The target is phosphoglycolate phosphatase from Pseudomonadota.

Target sequence: MSARFSVRAVLFDLDGTLADTAPDLGGALNRLRERRGLPALPISQLRPVASAGARGMLGAGLGMHPGDDDYETARAEFLTEYEAALDRDTRLFDGVAGCLASLAQCGLSWGIVTNKATRFTGPVVAGLGLDRLTSVVISGDTTPHAKPHPAPLFEACRRLGVAPREAVYVGDDLRDIEAARAAGMPAIAAAYGYLGATPDLDAWGADAVIATPLDLLSLLAPL

Starting minibinder sequence: GKKLSEEAYGLLFIAEEIVDLSGDKEAKDFLKEVEKAIEKGELKSPKKLRKLQKKALKILKKTDSSDKFMIEELEAIARYHLKRL

Folding the sequences together gives this model.
Amino acid sequence: MSARFSVRAVLFDLDGTLADTAPDLGGALNRLRERRGLPALPISQLRPVASAGARGMLGAGLGMHPGDDDYETARAEFLTEYEAALDRDTRLFDGVAGCLASLAQCGLSWGIVTNKATRFTGPVVAGLGLDRLTSVVISGDTTPHAKPHPAPLFEACRRLGVAPREAVYVGDDLRDIEAARAAGMPAIAAAYGYLGATPDLDAWGADAVIATPLDLLSLLAPL
Amino acid sequence: GKKLSEEAYGLLFIAEEIVDLSGDKEAKDFLKEVEKAIEKGELKSPKKLRKLQKKALKILKKTDSSDKFMIEELEAIARYHLKRL
């Protein structure tokens, strides 16, 4: 299969793309459910919304949504639980370590662009050893706007010294595809990720879809 | 189905960055024009998007800033969207 994208860099979402963070997000939700006298939910029920963070977890796990009474109290409690145990079961997805090593061998730069706030992103990235592999980590609060606004991707490109058209963005959420295309950047959907409660990947309009992290390598040609 | 299309987000980003680059009245007025078009739902129209993106390019060409890299990249984004509209 011929390469489809000539690039100098690759940008990745964190949750659902590089890292399987759903076990720790779900663990935090289940600790909040336990304090409310509710039985634990299977992580499999929570996994599809993990990329939406607290909003997704509270929605799927407690039926709570922004604007509801006590939503902000529950959100604060959830984030406290998550911060206390954010790297207990979080792991890189199978194939990610090999993919990142191959990018380095090909001379391709790479970085992380996530809507996760810095206070959580930092410990997760460090616990996975990713901070030793890239210095470019854009969190949800690093720029004035989060995805689907293109600013975080543009900032990542600035730090890498590449134009947006010289990079691709890989993510598992519609907002990832939207942000990349708004920045003038090819978008690749990570079908192995979380995808949302009712995924419709065909409607996302991504430029390509990968079933595993290693599938990315066959799509790229270094510039 | 979303709040803003990728083309509309790209336009808004360019308008915001022009204000950061120059801060002059034309830049601020253009951002306000884009924001009002968003409020009125007008950026669902490709014709309106093309008009505003062409205006963004004209403003970028006149922008007096030492940050030539940023100007070039914003122009590239605007041209990317214009080719698709």
């Amino acid at each position: 299969m011929s390469a489809r994208f000539s690039v100098r860099a690759v940008l990745f979402d964190l949750d659902g793309t590089l890292a399987d963070t759903a076990p720790d997000l779900g663990g935090a939700l289940n600790r909040l459910r336990e304090r409310r006298g509710l039985p634990a939910l299977p992580i499999s029920q929570l996994r599809p919304v993990a990329s939406a963070g607290a909003r997704g977890m509270l929605g799927a796990g407690l039926g709570m949504h922004p604007g509801d009474d006590d939503y902000e109290t529950a959100r604060a409690e959830f984030l406290t639980e998550y911060e206390a145990a954010l790297d207990r079961d979080t792991r890189l997805f199978d194939g990610v370590a090999g993919c990142l090593a191959s990018l380095a061998q090909c001379g391709l730069s790479w970085g992380i662009v996530t809507n996760k706030a810095t206070r959580f992103t930092g410990p997760v990235v460090a616990g996975l050893g990713l901070d030793r592999l890239t210095s470019v980590v854009i969190s949800g609060d690093t720029t004035p706007h989060a995805k689907p606004h293109p600013a975080p991707l543009f900032e990542a490109c600035r730090r890498l010294g590449v134009a947006p058209r010289e990079a691709v963005y890989v993510g598992d959420d519609l907002r990832d595809i939207e942000a990349a295309r708004a920045a003038g950047m090819p978008a690749i959907a990570a079908a192995y990720g979380y995808l949302g409660a009712t995924p419709d990947l065909d409607a996302w309009g991504a430029d390509a879809v990968i079933a595993t992290p290693l599938d990315l390598l066959s799509l790229l040609a270094p510039l | 189905g979303k709040k803003l299309s990728e083309e509309a987000y790209g336009l808004l980003f360019i308008a915001e960055e022009i204000v950061d680059l120059s801060g002059d009245k034309e830049a601020k007025d253009f951002l306000k024009e884009v924001e009002k078009a968003i409020e009125k739902g007008e950026l669902k129209s490709p014709k309106k998007l093309r008009k505003l993106q062409k205006k963004a390019l004209k403003i970028l060409k006149k922008t007096d800033s030492s940050d030539k890299f940023m100007i070039e990249e914003l122009e590239a984004i605007a041209r990317y969207h214009l080719k698709r509209l």

All structures and binding effects described here are computational predictions, and none comes from an experiment.

The first mutant carries I77V, in helix 4 of the binder. The starting design has no reliable bound model, so no contacts can be assigned to Ile77. The substitution is predicted to stabilize the complex greatly, and this mutant becomes the baseline. Val77 rests against Phe154 and Ala183 of the target. Valine is branched and hydrophobic like isoleucine but one carbon smaller, which suggests that space on this patch is tight.

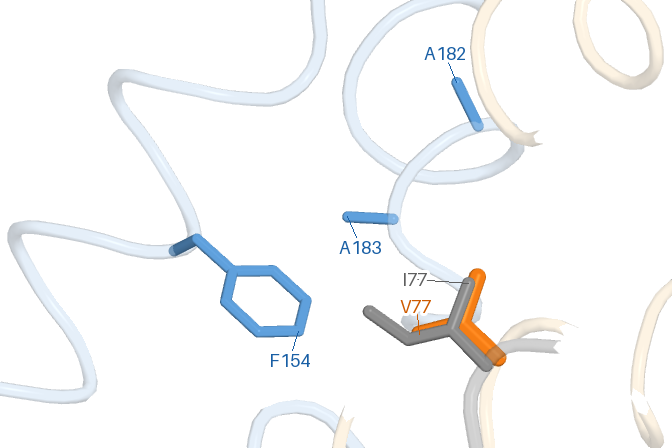
I77V is shown with target residues Phe154, Ala182 and Ala183, with the old side chain in gray, the new one in orange and the target residues in blue. Here and below, any dashes link polar atoms that lie close in one sampled model; only those that persist from model to model count as bonds in the text.

In binder helix 1, E16Y replaces a glutamate that hydrogen-bonds to the target's His149. Predicted affinity decreases sharply, and Glu16 stays. The mutant cannot be placed on the target with confidence. Losing the hydrogen bond and having to fit a bulky ring are both plausible causes.

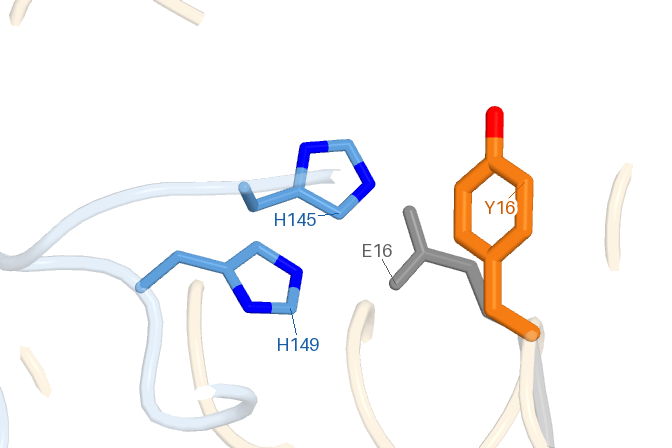
E16Y is laid onto the baseline pose beside target residues His145 and His149.

The substitution E6S removes a helix 1 glutamate that lies against target Arg181 and Ala182 and forms a salt bridge with the arginine. The mutant is far superior by the score and becomes the baseline. Ser6 still touches both residues and also meets target Glu178, hydrogen-bonding to its backbone, while binder Tyr9 loses contact with target Pro150. A short polar side chain probably lets the helix sit closely enough to more than repay the lost salt bridge.

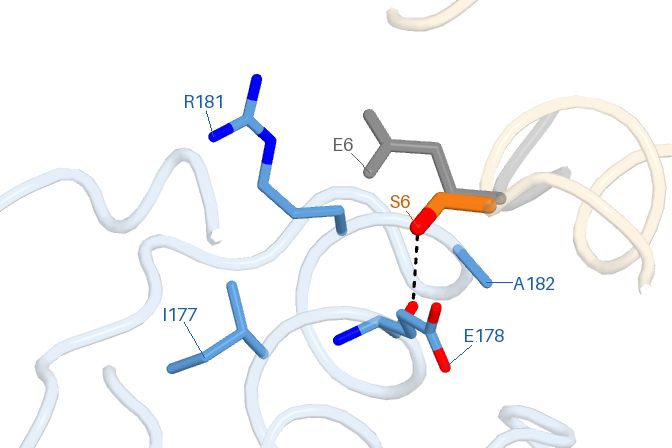
E6S is shown with target residues Ile177, Glu178, Arg181 and Ala182.

One turn along the helix, Y9I exchanges a tyrosine that contacts Pro148 and His149 in a target loop. Predicted affinity is essentially unchanged, and the baseline keeps Tyr9. Ile9 holds both contacts and also reaches target Ala182. A nonpolar side chain can apparently do this job without an aromatic ring or a hydroxyl.

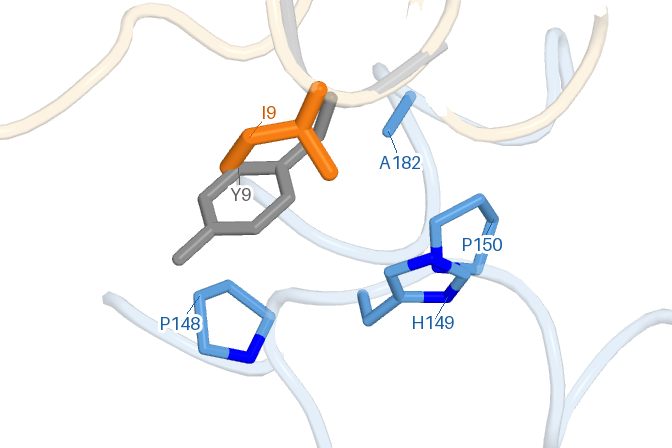
Y9I is shown with target residues Pro148, His149, Pro150 and Ala182.

With S6R, arginine takes the place of the serine that bonds to the backbone of target Glu178 and nestles against Arg181 and Ala182. The change is predicted to destabilize the complex severely, so Ser6 is retained. No dependable binding arrangement emerges. Arginine is probably too long for the site, and it would bring positive charge close to target Arg181.

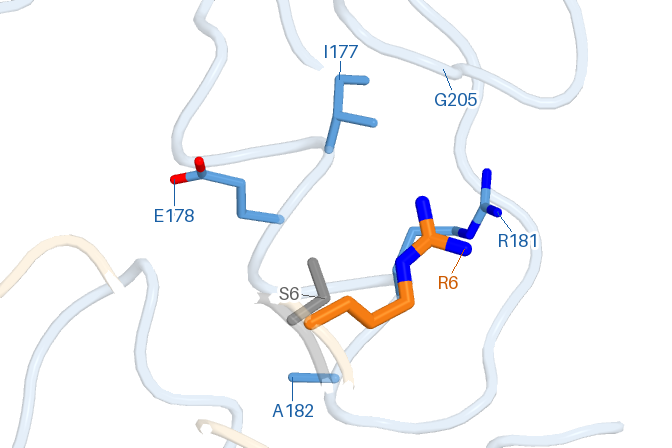
S6R is superimposed on the baseline pose near target residues Ile177, Glu178, Arg181 and Ala182.

The mutant G10D adds a side chain in helix 1, where glycine only grazes target Ala182. It is far inferior by the score and is set aside. Its position on the target is uncertain, but a glycine with little contact may be useful for the room it leaves. Aspartate would probably crowd the target and bury a charge.

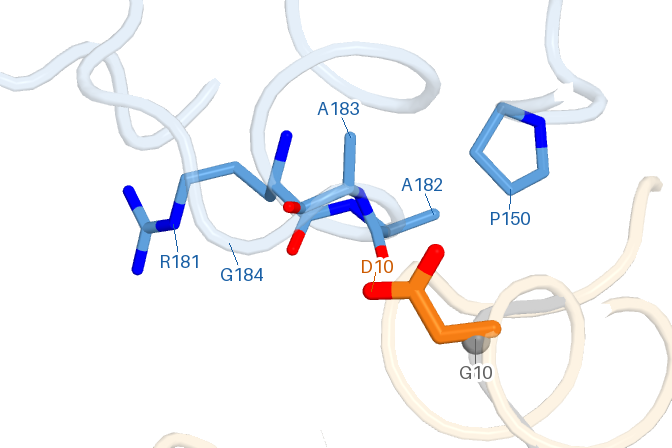
G10D is laid onto the baseline pose near target residues Pro150, Arg181, Ala182 and Ala183.

In helix 4, Y80H alters a tyrosine that lies over target Gly184. Predicted affinity decreases, and Tyr80 remains. His80 still covers the glycine, and binder Arg84 gains a contact with target Arg181. These contacts do not explain the decline, although the smaller, more polar ring may cover the target backbone less well.

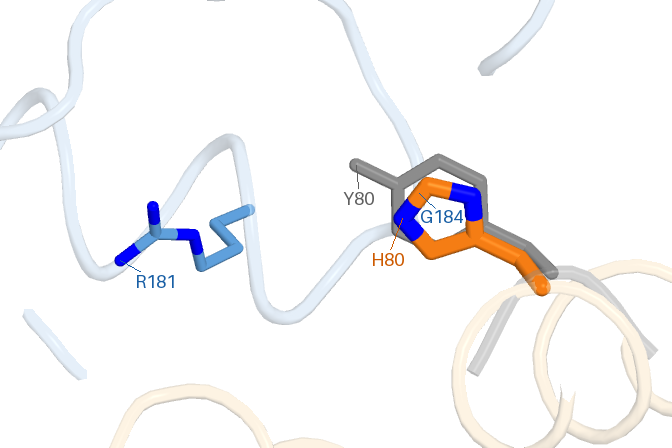
Y80H is shown with target residues Arg181 and Gly184.

The next mutant combines S6N and E73W. Binder Ser6 holds the backbone of target Glu178 and touches Arg181 and Ala182, while binder Glu73, in helix 4, contacts target Phe154, Ala163 and Pro164 and forms a salt bridge with Arg165. The pair is predicted to destabilize the complex greatly, and neither is kept. There is no trustworthy model of the new contacts. Asparagine may be too large, or tryptophan may add too much bulk while removing a charge pair, but the effects cannot be separated.

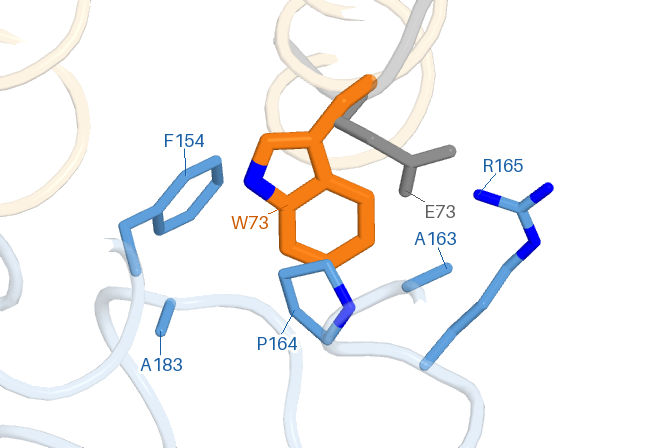
E73W is superimposed on the baseline pose with target residues Phe154, Ala163, Pro164 and Arg165.

Y9S and F13Y together change two aromatic residues in helix 1. Tyr9 touches target Pro148 and His149, and Phe13 sits among target His149, Pro150, Ala151 and Phe154. Predicted affinity decreases steeply, leaving the baseline as it was. The mutant has no well-defined bound position. Serine offers little packing surface, and tyrosine may push a hydroxyl into a largely nonpolar site, so either could be responsible.

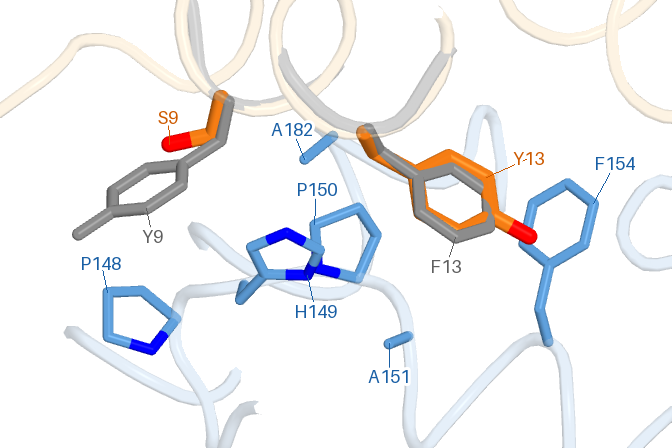
Y9S and F13Y are laid onto the baseline pose with target residues Pro148, His149, Pro150, Ala151 and Phe154.

Another helix 1 pair is L12W with D20K. Leu12 only brushes target His149, and Asp20 has no persistent contact with the target. The mutant is superior by the score, and both substitutions enter the baseline. Trp12 lies against target His145 and His149, whereas Lys20 also lacks a steady partner. The broad indole ring is the more obvious explanation, but it is not tested alone, and the charge reversal may contribute.

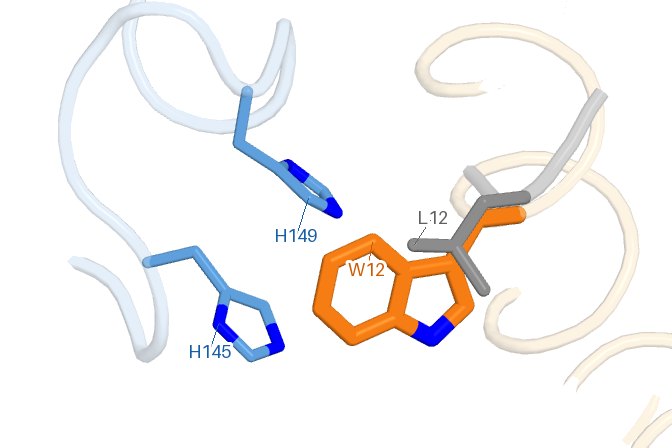
L12W is shown with target residues His145 and His149.

On this baseline, F13E is combined with E16L. Binder Phe13 contacts target His149, Pro150, Ala151 and Phe154, and binder Glu16 now hydrogen-bonds to both target His145 and His149. The result is far inferior by the score and is not carried forward. Glu13 keeps the same neighbours, but Leu16 hardly reaches the histidines. Binder Tyr9 regains target Pro150, while binder Met70 and Glu73 lose target Phe154 and Pro164, respectively. The likely cost is a charge placed on a nonpolar patch, the loss of the hydrogen bonds, or both.

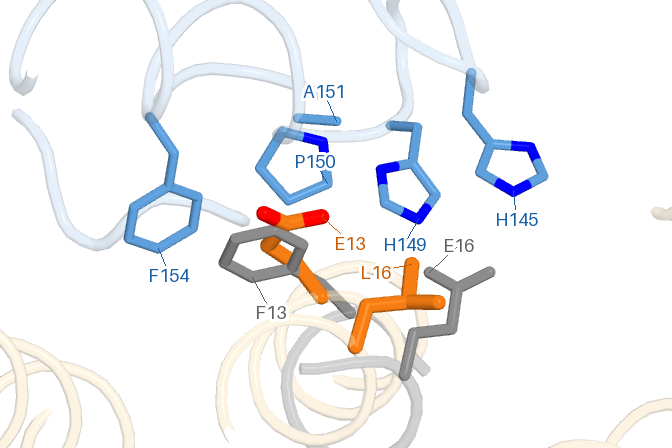
F13E and E16L are shown with target residues His145, His149, Pro150, Ala151 and Phe154.

Y9S with Y80W replaces the binder tyrosine on target Pro148 and His149 and the one over target Gly184. A large decrease in predicted affinity follows, and both tyrosines stay. Ser9 makes only glancing contact with target His149, Pro150 and Ala182. Trp80 covers target Arg181 as well as Gly184, and binder Glu73 picks up target Phe154. Lost packing at position 9 may outweigh these additions, though a penalty from tryptophan cannot be excluded.

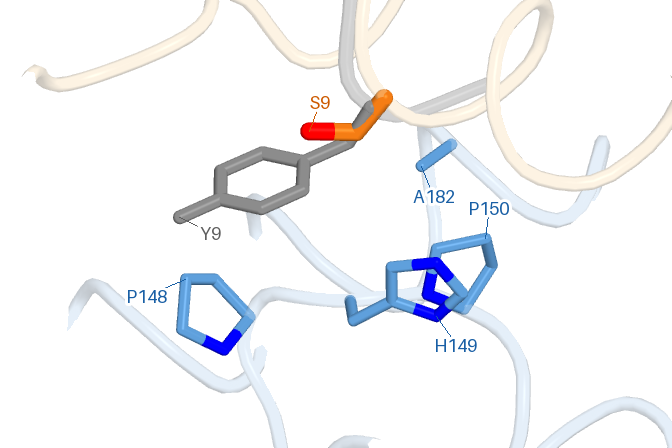
Y9S is shown with target residues Pro148, His149, Pro150 and Ala182.

In the mutant carrying Y9K and M70I, the tyrosine on target Pro148 and His149 changes along with a helix 4 methionine that touches target Phe154. The substitutions are predicted to destabilize the complex strongly and are dropped. The modelled complex is too uncertain to read contacts from. Lysine brings a charge to a packing position, and the branched isoleucine may lack the reach of methionine, but neither explanation is tested separately.

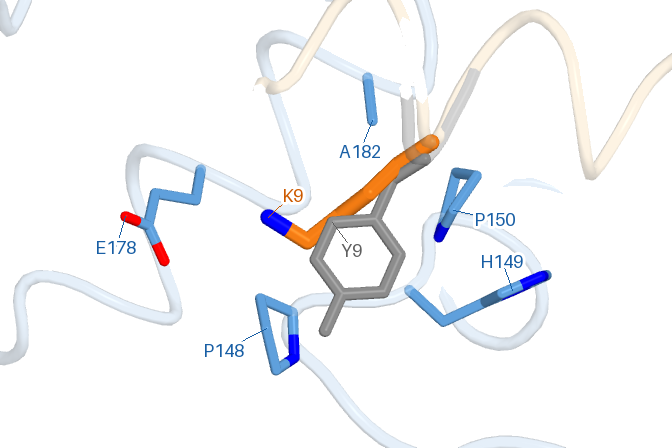
Y9K is shown with target residues Pro148, His149, Pro150, Glu178 and Ala182.

G10W puts the largest side chain in place of binder Gly10, which in the current baseline lightly touches target Pro150 and Ala182. Predicted affinity decreases greatly, and glycine is kept. No convincing bound arrangement is found. Since aspartate and tryptophan fare alike despite their different chemistry, lack of space is the simplest interpretation.

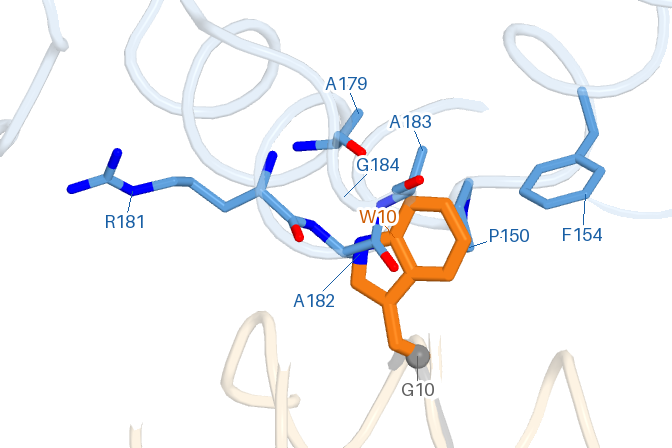
G10W is superimposed on the baseline pose near target residues Pro150, Phe154, Ala182 and Ala183.

Y9E and F13Y change the binder residue on target Pro148 and His149 and the one on target His149, Pro150, Ala151 and Phe154. By the score this mutant is far inferior, and the baseline stands. Both new side chains keep their predecessors' partners, although binder Met70 loses target Phe154. Touching the same residues need not be equally favorable, because a carboxylate or hydroxyl that gives up water without gaining a hydrogen bond carries a cost. That may apply at either position here.

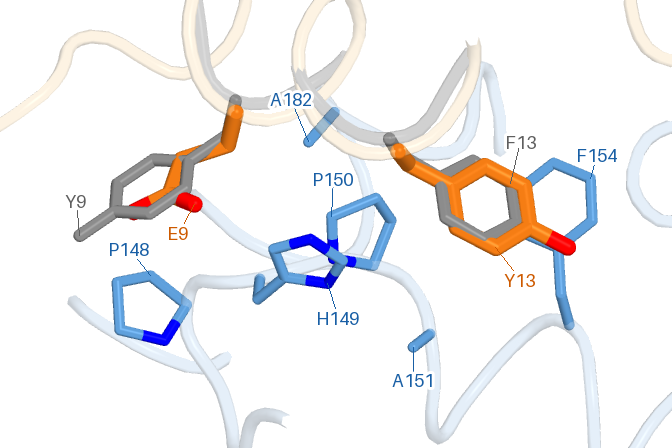
Y9E and F13Y are shown with target residues Pro148, His149, Pro150, Ala151 and Phe154.

Y9N and F13W act on the same binder residues, Tyr9 beside target Pro148 and His149 and Phe13 on the patch between target His149 and Phe154. The combination is predicted to destabilize the complex greatly and is not adopted. Asn9 touches only His149. Trp13 keeps the contacts of phenylalanine, but binder Glu73 loses target Pro164 and binder Leu74 loses target Phe154. The larger ring may push helix 4 away, and reduced packing at position 9 may also matter.

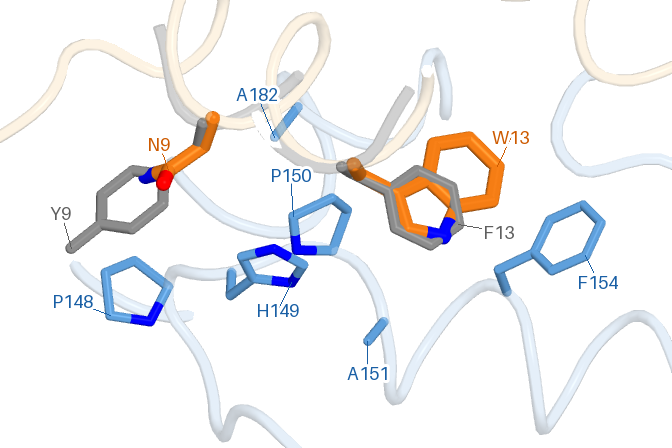
Y9N and F13W are shown with target residues Pro148, His149, Pro150, Ala151 and Phe154.

The best design overall carries E6S, L12W, D20K and I77V. It is far superior to the starting design by the score, and its interface is predicted with confidence.

Final sequence: GKKLSSEAYGLWFIAEEIVKLSGDKEAKDFLKEVEKAIEKGELKSPKKLRKLQKKALKILKKTDSSDKFMIEELEAVARYHLKRL

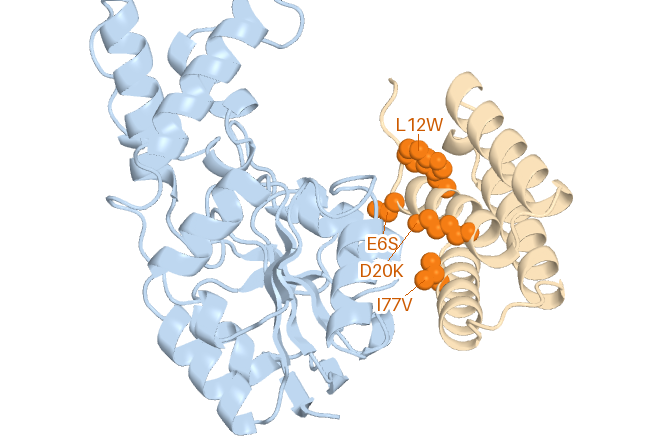
The final complex is shown with the target in pale blue, the binder in pale orange and the side chains that differ from the start as orange spheres.

The predictions favor a binder that lays helices 1 and 4 around the target's Phe154, surrounding it with the hydrophobic side chains of Phe13, Met70, Leu74 and Val77. Valine is much preferred to isoleucine at position 77. Along the target loop from His145 to His149, they favor tyrosine or isoleucine at binder position 9, a hydrogen-bonding glutamate at 16 and probably tryptophan at 12, which is assessed only together with Lys20. Near target Ala182 they favor small residues, with serine at 6 to bond to the backbone of target Glu178 and glycine at 10.

Around this core, binder Lys3 and Glu73 form modelled salt bridges with target Glu178 and Arg165, respectively. Binder Phe69 contacts target Ala163, and binder His81 bonds to the backbone of target Ala182, though none of these binder residues is varied alone. Over target Gly184, tyrosine at binder position 80 is preferred to histidine.

The predictions argue most directly against long charged side chains at binder position 6, added bulk at 10 and tyrosine at 16. They also disfavor every mutant with a small polar or charged residue at 9 or a replacement for Phe13, although that evidence comes entirely from paired substitutions.